Scientist: How does a nanobody grip a mostly helical surface where oily side chains lie among charged ones? That is the problem at this site on Pcc1, an archaeal protein annotated as a transcription factor.

The target sequence is MNSTVEIDAENPGELQKILEPSLSSDNTVQYELNAGKEKIKIKVDTEGLGPLRGCTDTVFRLATLAKKLC

The starting nanobody is QVQLVESGGGLVQAGGSLRLSCAASGSNFSKHILGWYRQAPGKQRELVAAISPYGRTDYADSVKGRFTLSRDNAKNTVYLQMNSLKPEDTAVYYCNVMTINDYWGQGTQVTVSS

Predicted complex (target, then binder):
């Protein structure tokens, strides 16, 4: 099951470079980052709703910090 | 396998300076966001400063102009220069690699006496 977070960004490529190392996929979670023209899309894929909630919350926390560092 | 070792804490009088270091081993963090958090007794842990892999920094309002964060990617190390210290800066300072796994050190005590 999955969620998709879309974040508006003035420089989506820079935001992706900062975020991508922080969002490493493993056996339990898959992350997929795609920079568009004015936004970045982050897909989170997990087995189960509990892990999906936890991993998606972490995406928001890291993205909030990463935007401040652009 | 990943270890973060903080150093440079101690007791200092108000107005003084300290330089904290955090050496990382077990992985290379040159592409990661690095930072420092602090926790005073009875308070929640708060972000003090963060630095991107490319040198951009963000500081808590309470430390802006007094603290400077830098990184040495070749040494896998992050530094926090703390100037004009105040008693309110008294806390345990923790180094952090900001990933979904969140790696933390054991912390270093900073005590600022009036």
């Amino acid at each position: 099951m999955n969620s998709t977070v879309e974040i508006d960004a003035e420089n989506p490529g820079e935001l992706q470079k900062i975020l991508e190392p922080s969002l490493s996929s493993d056996n339990t979670v898959q992350y997929e980052l795609n920079a568009g023209k004015e936004k970045i899309k982050i897909k989170v894929d997990t087995e189960g709703l509990g892990p999906l909630r936890g991993c998606t919350d972490t995406v928001f926390r890291l993205a909030t910090l990463a935007k401040k560092l652009c | 396998q990943v270890q973060l070792v903080e150093s440079g804490g101690g007791l200092v009088q108000a107005g003084g300076s300290l330089r904290l270091s955090c050496a990382a081993s077990g992985s290379n963090f040159s592409k990661h966001i690095l930072g420092w958090y602090r926790q005073a007794p009875g308070k929640q842990r708060e972000l003090v400063a963060a630095i991107s892999p490319y040198g951009r920094t963000d500081y808590a309002d309470s430390v802006k102009g007094r603290f400077t964060l830098s990184r040495d990617n070749a040494k896998n190390t992050v530094y926090l220069q703390m100037n004009s210290l105040k008693p309110e800066d008294t806390a345990v300072y923790y180094c952090n690699v900001m990933t979904i796994n969140d790696y933390w050190g054991q912390g270093t005590q900073v005590t600022v006496s009036s």

Colleague: It has to cover the oily parts while accommodating the charges. All structures here, and all verdicts on whether binding rises, falls or holds, are computed rather than measured. Numbering runs sequentially along each chain, with no antibody scheme. Each design is compared with its parent, the best so far.

Scientist: What does K31R do? The binder's Lys31, in CDR1, rests against the target's Pro21.

Colleague: Predicted binding is essentially unchanged, so the parent stays. Arginine rests on the same proline, which either long side chain can apparently cover.

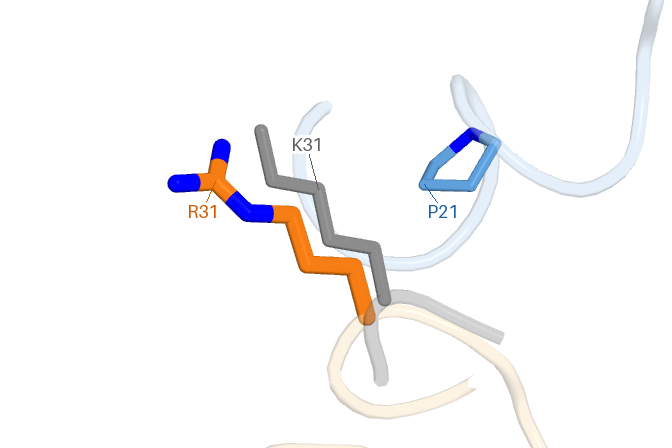
K31R beside target Pro21, with the old side chain gray, the new one orange and target residues blue. In every panel, a dashed line is a polar contact in that particular model; the text counts only contacts that most of the models share.

Scientist: And M98E, in CDR3? Met98 lies against target Leu65, and its backbone hydrogen-bonds to target Ser22.

Colleague: This is a better predicted binder and becomes the parent. Glu98 keeps both contacts and adds a salt bridge to target Arg61, though binder Thr99 eases away from Ser22. Glutamate probably suits this spot because its stem covers the leucine while its tip meets the charge.

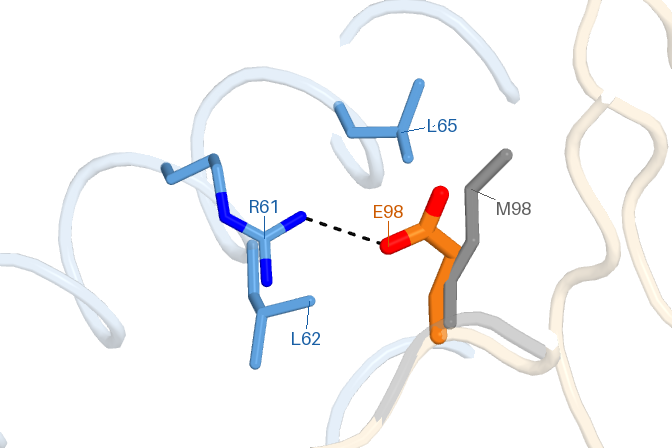
M98E with target Arg61, Leu62 and Leu65.

Scientist: What about T57E/E98L/I100L? Thr57 grazes target Leu69, and Glu98 bridges to Arg61. Ile100 touches target Tyr31 and Thr58 and shares a backbone-to-backbone hydrogen bond with Ser22.

Colleague: The calculation strongly disfavors it. Leu98 contacts target Leu62 and Leu65 but cannot form the salt bridge. Leu100 touches target Leu23, Tyr31 and Thr58 without the backbone bond, and Glu57 still only grazes Leu69. The lost polar links may outweigh the added oily contact, though the swaps cannot be separated.

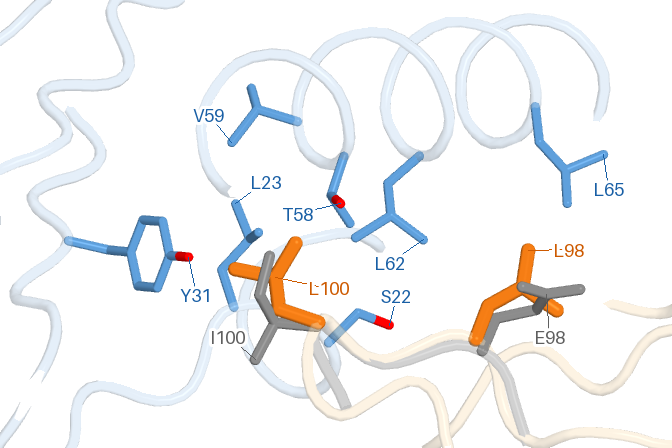
E98L and I100L near target Ser22, Leu23, Tyr31, Thr58, Leu62 and Leu65.

Scientist: How does S52D/D58L/N101S fare? In CDR2, Ser52 meets target Leu69 and Asp58 meets target Lys68. Asn101, in CDR3, skims target Asp26.

Colleague: It is expected to be a much weaker binder. No reliable binding arrangement emerges, so I cannot describe new contacts. Putting a charge beside Leu69 and removing one beside Lys68 are both plausible costs.

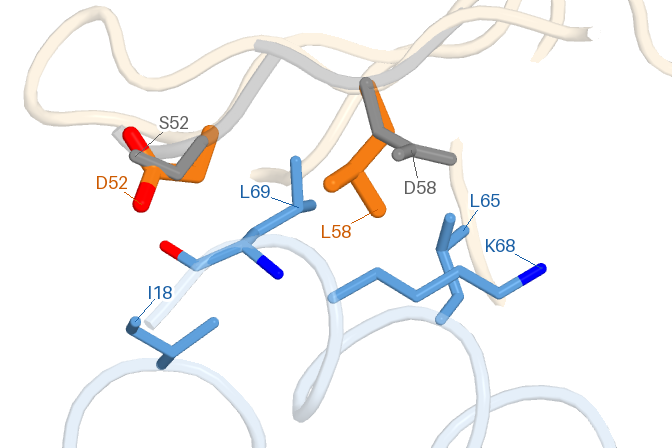
S52D and D58L laid onto the parent's pose, near target Ile18, Leu65, Lys68 and Leu69.

Scientist: Take A50W. Ala50, in CDR2, sits against the target's Leu65 and Leu69.

Colleague: Predicted binding is far weaker, and the nanobody's placement is uncertain. A space that suits a methyl group may be too tight for tryptophan's rings.

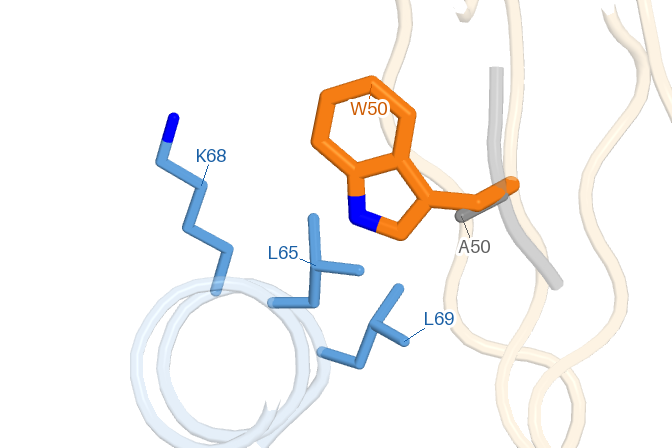
A50W with target Leu65, Lys68 and Leu69.

Scientist: And S52R/Y54L/T57P? Ser52 contacts Leu69, Thr57 grazes it, and Tyr54 lies on target Ile18.

Colleague: That gives a much poorer predicted binder, with no dependable model of the complex. Arginine could crowd the leucine, losing the tyrosine ring could uncover Ile18, or proline could distort CDR2. None is isolated.

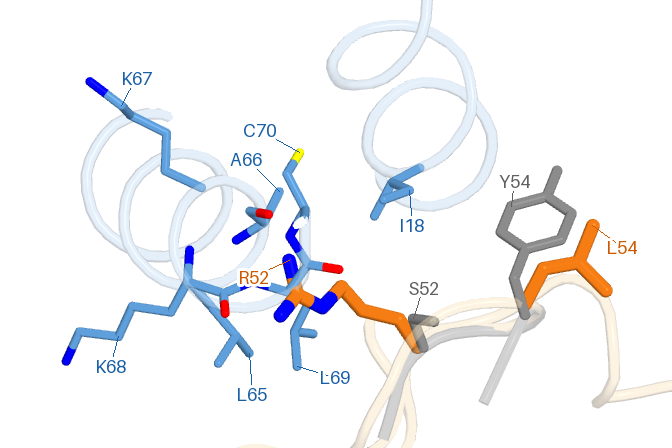
S52R and Y54L laid onto the parent's pose, near target Ile18 and the stretch from Leu65 to Cys70.

Scientist: What happens with E98M/T99Q/D102Q? Glu98 and Asp102 both form salt bridges to Arg61, while Thr99 lightly brushes Ser22 and its surroundings.

Colleague: Predicted binding falls sharply. Both bridges vanish, Gln102 finds no steady partner, and Gln99 only skims Pro21 and Ser22. Binder Ile100 also loses its backbone bond, and binder Ile33 leaves Leu65 and Ala66. Leaving Arg61 without an acidic partner probably contributes, consistent with the earlier preference for Glu98 over methionine.

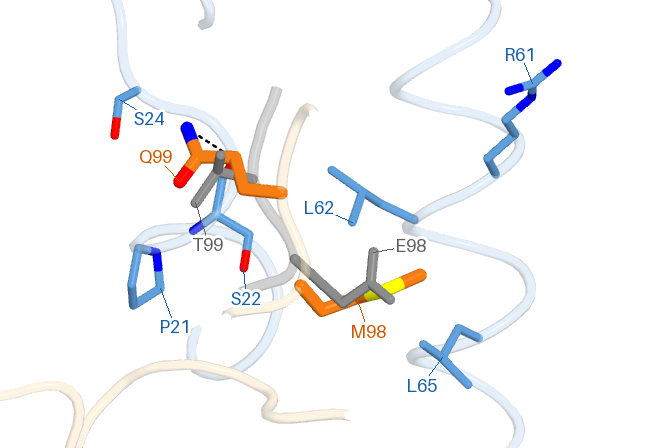
E98M and T99Q near target Pro21, Ser22, Arg61, Leu62 and Leu65.

Scientist: What of D58R alone? The binder's Asp58 lies against Lys68.

Colleague: It is heavily disfavored by the calculation. Arg58 still touches the lysine, but a positive side chain now neighbors a positive one. Repulsion is a likely reason, although the aspartate had no clear salt bridge.

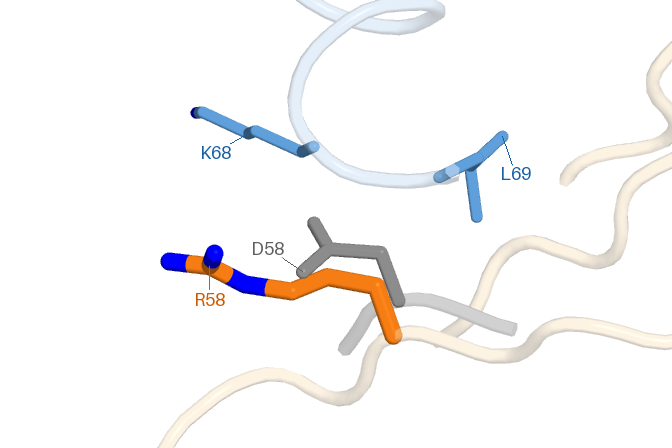
D58R with target Lys68 and Leu69.

Scientist: And E98D? Glu98 reaches Arg61, covers Leu65 and bonds to Ser22 through its backbone.

Colleague: This design is expected to be a weaker binder. Asp98 loses all three interactions and merely brushes Ser22 and Leu62, and Ile100's backbone bond goes too. The charge is the same but the chain is one carbon shorter, so reach appears to matter.

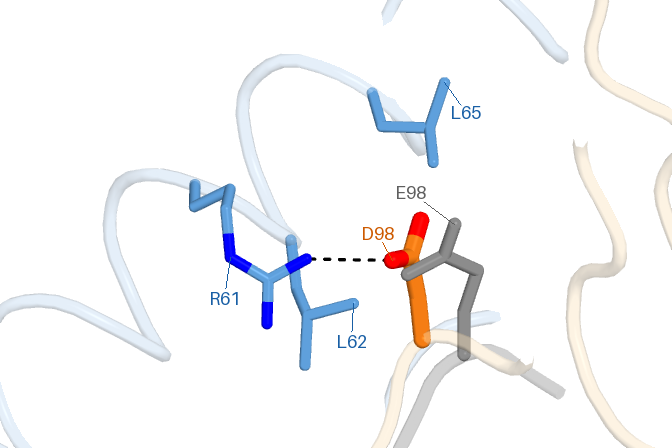
E98D with target Arg61, Leu62 and Leu65.

Scientist: How about I100V? Ile100 pairs its backbone with Ser22 and lies against the target's Tyr31 and Thr58.

Colleague: The calculation favors it, so Val100 joins Glu98 in the parent. Valine keeps those contacts and touches Leu23, while Thr99 settles against Ser22. A smaller side chain with the same branching near the backbone may seat the loop more comfortably.

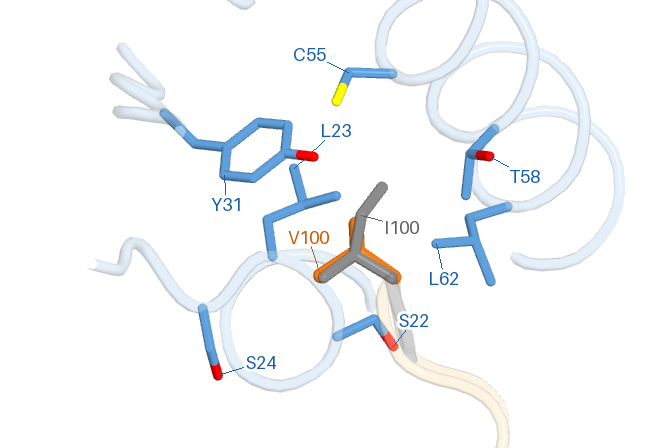
I100V near target Ser22, Leu23, Tyr31, Thr58 and Leu62.

Scientist: What does T99D do, with Thr99 now resting on Ser22?

Colleague: Predicted binding stays about level, and the parent is retained. Asp99 rests on the same serine. Glu98 gains contact with Leu62, while binder Ile33, Ala50 and Val100 each give up a contact. Either small polar residue seems acceptable here.

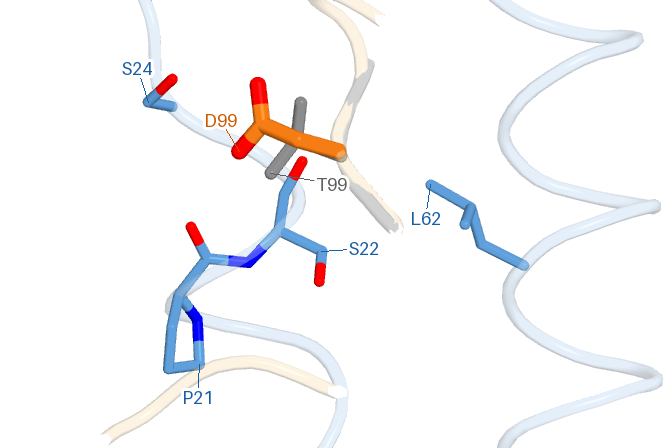
T99D with target Pro21, Ser22, Ser24 and Leu62.

Scientist: And A50W on this parent, where Ala50 still touches Leu65 and Leu69?

Colleague: It is a far poorer predicted binder. Trp50 contacts Leu65, Lys68 and Leu69 and hydrogen-bonds to Leu65's backbone. However, Ile33 loses Leu65 and Asp58 loses Lys68. The ring seems to make its contacts at its neighbors' expense.

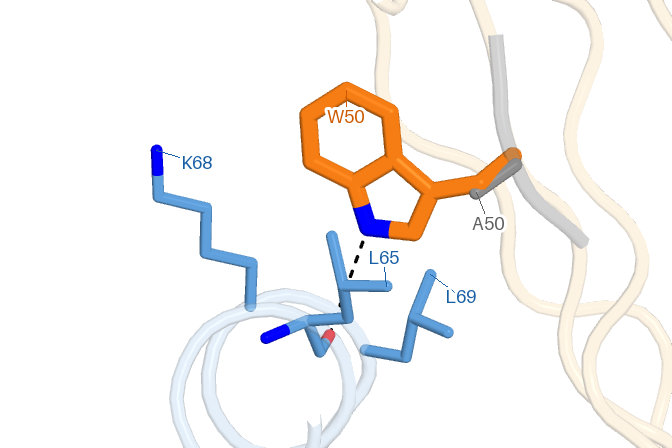
A50W in the Val100 parent, with target Leu65, Lys68 and Leu69.

Scientist: Consider A50G/Y54L/R56K. Ala50 touches those two leucines, and Tyr54 lies on target Lys17 and Ile18. Arg56 contacts Leu69 and hydrogen-bonds to the backbone of target Cys70.

Colleague: Predicted binding is weaker. Gly50 hardly reaches Leu69, Leu54 only skims target Glu14 and Lys17, and Lys56 keeps Leu69 but drops the hydrogen bond. Binder Pro53 takes over from Ile33 against Ile18. All three swaps thin out contacts, so they may share the cost.

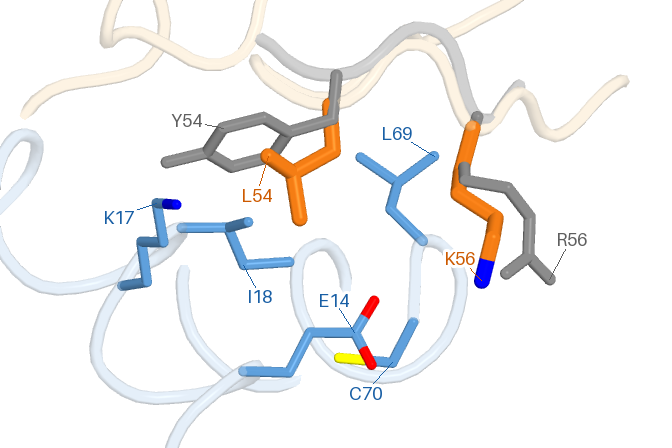
Y54L and R56K with target Glu14, Lys17, Ile18, Leu69 and Cys70.

Scientist: What about S52V by itself, where Ser52 meets Leu69?

Colleague: The design is expected to be a far weaker binder. Val52 touches both Ile18 and Leu69, but Ala50 loses Leu65 and Arg56 loses Leu69. Even modest extra bulk may disturb how CDR2 sits against the helix.

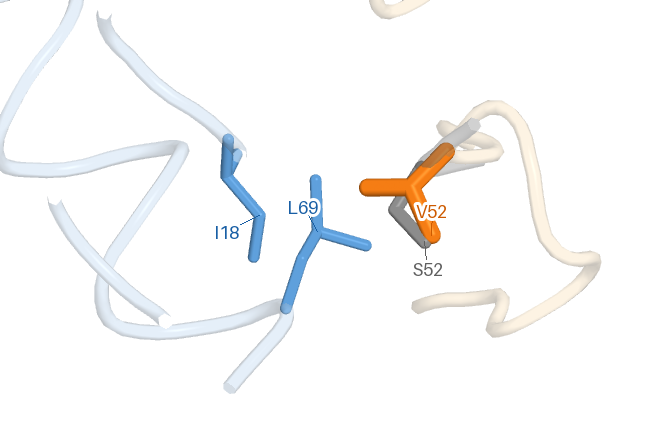
S52V with target Ile18 and Leu69.

Scientist: And T99D/N101K/D102G? Thr99 rests on Ser22, Asn101 skims Asp26, and Asp102 bridges to Arg61.

Colleague: Predicted binding is stronger, and all three swaps enter the parent. Asp99 stays on Ser22, Lys101 only brushes target Ser24 and Asp26, and Gly102 has no steady contact. Arg61 keeps Glu98 and gains a hydrogen bond from the binder's framework Tyr37, and Glu98 also touches Leu62. T99D alone was neutral, so the gain probably involves the other swaps or the combination, perhaps through a repositioned CDR3.

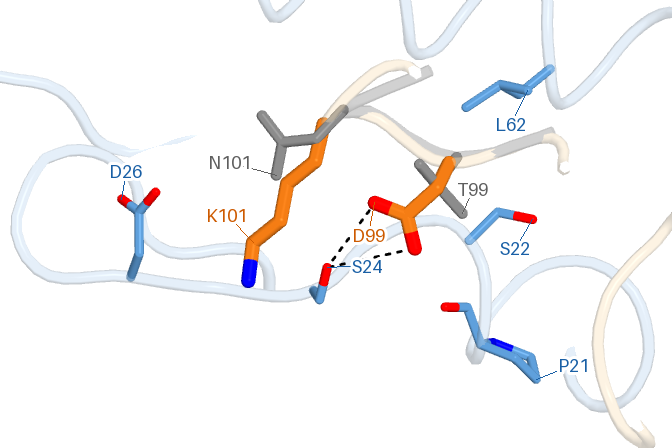
T99D and N101K with target Pro21, Ser22, Ser24, Asp26 and Leu62.

Scientist: How does D99I turn out? Asp99 sits against Ser22.

Colleague: The calculation disfavors it by a wide margin. Ile99 scarcely touches Ser22 or Leu62, and Tyr37's bond to Arg61 disappears. Since threonine and aspartate both serve, this position probably prefers a small polar group to a larger oily one.

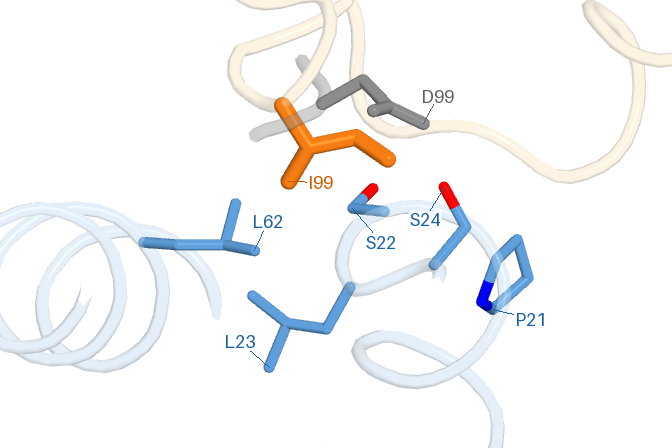
D99I near target Pro21, Ser22, Leu23, Ser24 and Leu62.

Scientist: And H32F, in CDR1? His32 lies on Pro21 and hydrogen-bonds to its backbone.

Colleague: That makes a poorer predicted binder. Phe32 still covers the proline, but its ring has no nitrogen to supply the hydrogen bond, which is the likely cost.

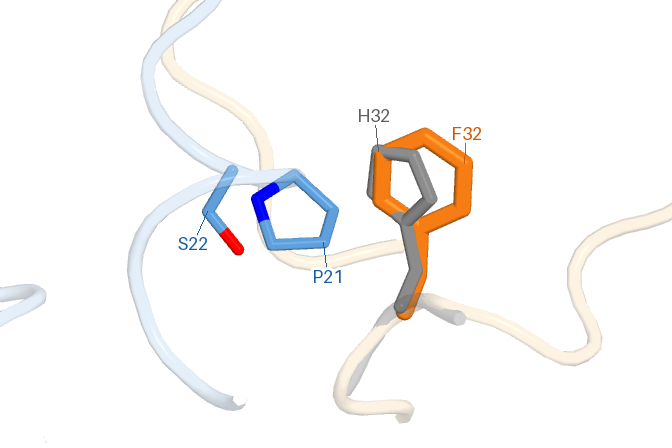
H32F with target Pro21 and Ser22.

Scientist: What does V100H do? Val100 has its backbone bond to Ser22 and nestles against the target's Leu23, Tyr31 and Thr58.

Colleague: Predicted binding is much weaker. His100 keeps the backbone bond and Tyr31 and adds a hydrogen bond to Asp26, but leaves Leu23 and Thr58. Tyr37 also loses Arg61. The new polar link apparently cannot make up for a poorer fit in this hollow.

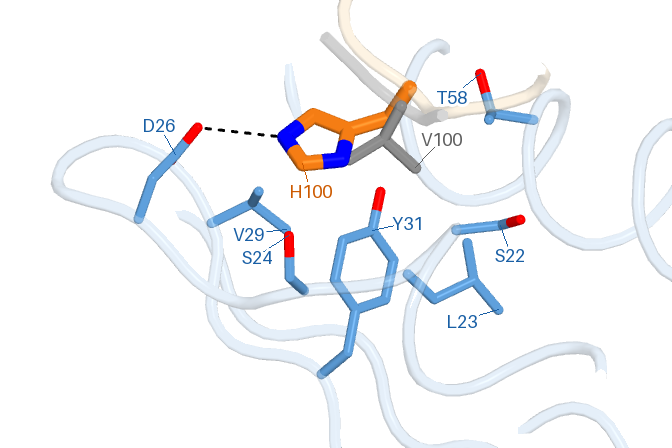
V100H near target Ser22, Leu23, Asp26, Tyr31 and Thr58.

Scientist: And I33V/Y54R/D58T? Ile33, in CDR1, spans target Ile18, Ala66 and Leu69. Tyr54 lies on Ile18, and Asp58 on Lys68.

Colleague: It is strongly disfavored by the calculation. Val33 retains only Leu69, Arg54 brings positive charge close to Lys17, and Thr58 of the binder touches Lys68 and Leu69 with no charge to offer. Tyr37's hydrogen bond goes as well. Lost oily coverage and repulsion could both contribute, but no swap is isolated.

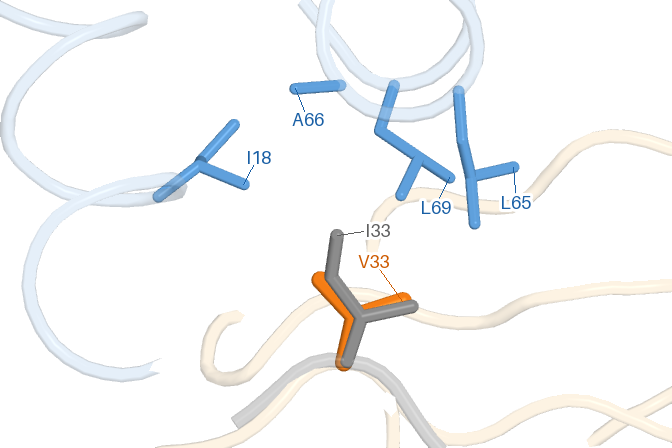
I33V with target Ile18, Leu65, Ala66 and Leu69.

Scientist: Which design is best overall?

Colleague: The one carrying M98E/T99D/I100V/N101K/D102G, all in CDR3. It is a far better predicted binder than the start, and its interface is modelled with confidence.

Its sequence is QVQLVESGGGLVQAGGSLRLSCAASGSNFSKHILGWYRQAPGKQRELVAAISPYGRTDYADSVKGRFTLSRDNAKNTVYLQMNSLKPEDTAVYYCNVEDVKGYWGQGTQVTVSS

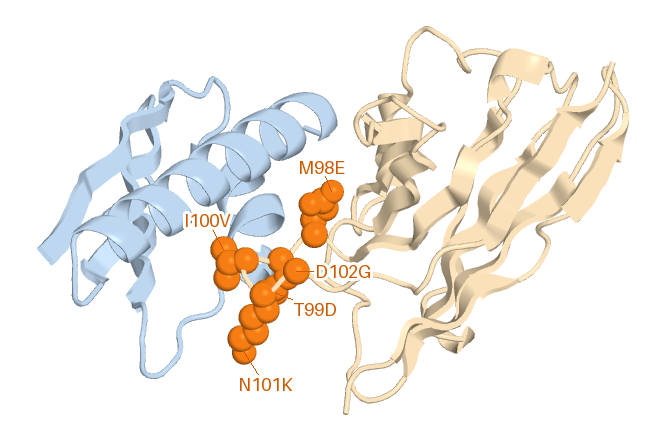
The final complex, with the target pale blue, the binder pale orange and side chains that differ from the start as orange spheres.

Scientist: So what does this target want from a binder?

Colleague: In CDR3, the predictions favor glutamate at 98, long enough to reach target Arg61 while covering Leu62 and Leu65, with binder Tyr37 also bonding to that arginine. They favor a small polar residue at 99 and compact, oily valine at 100, its backbone paired with target Ser22. Lys101 and Gly102 are favored only as part of a combination.

Elsewhere, they favor hydrogen-bonding His32 at target Pro21, small Ala50 and Ser52 against Leu65 and Leu69, and Asp58 beside Lys68. Binder Ile33, Tyr54 and Arg56 cover the patch formed by Ile18 and Leu69, though their value is less certain because they change only alongside other swaps.

The predictions argue against bulk at 50 or 52, a shorter acid at 98, an oily residue at 99, histidine at 100, and positive charge facing Lys68 or, more tentatively, Lys17. At this site, a new contact seldom appears to help if it displaces those around it.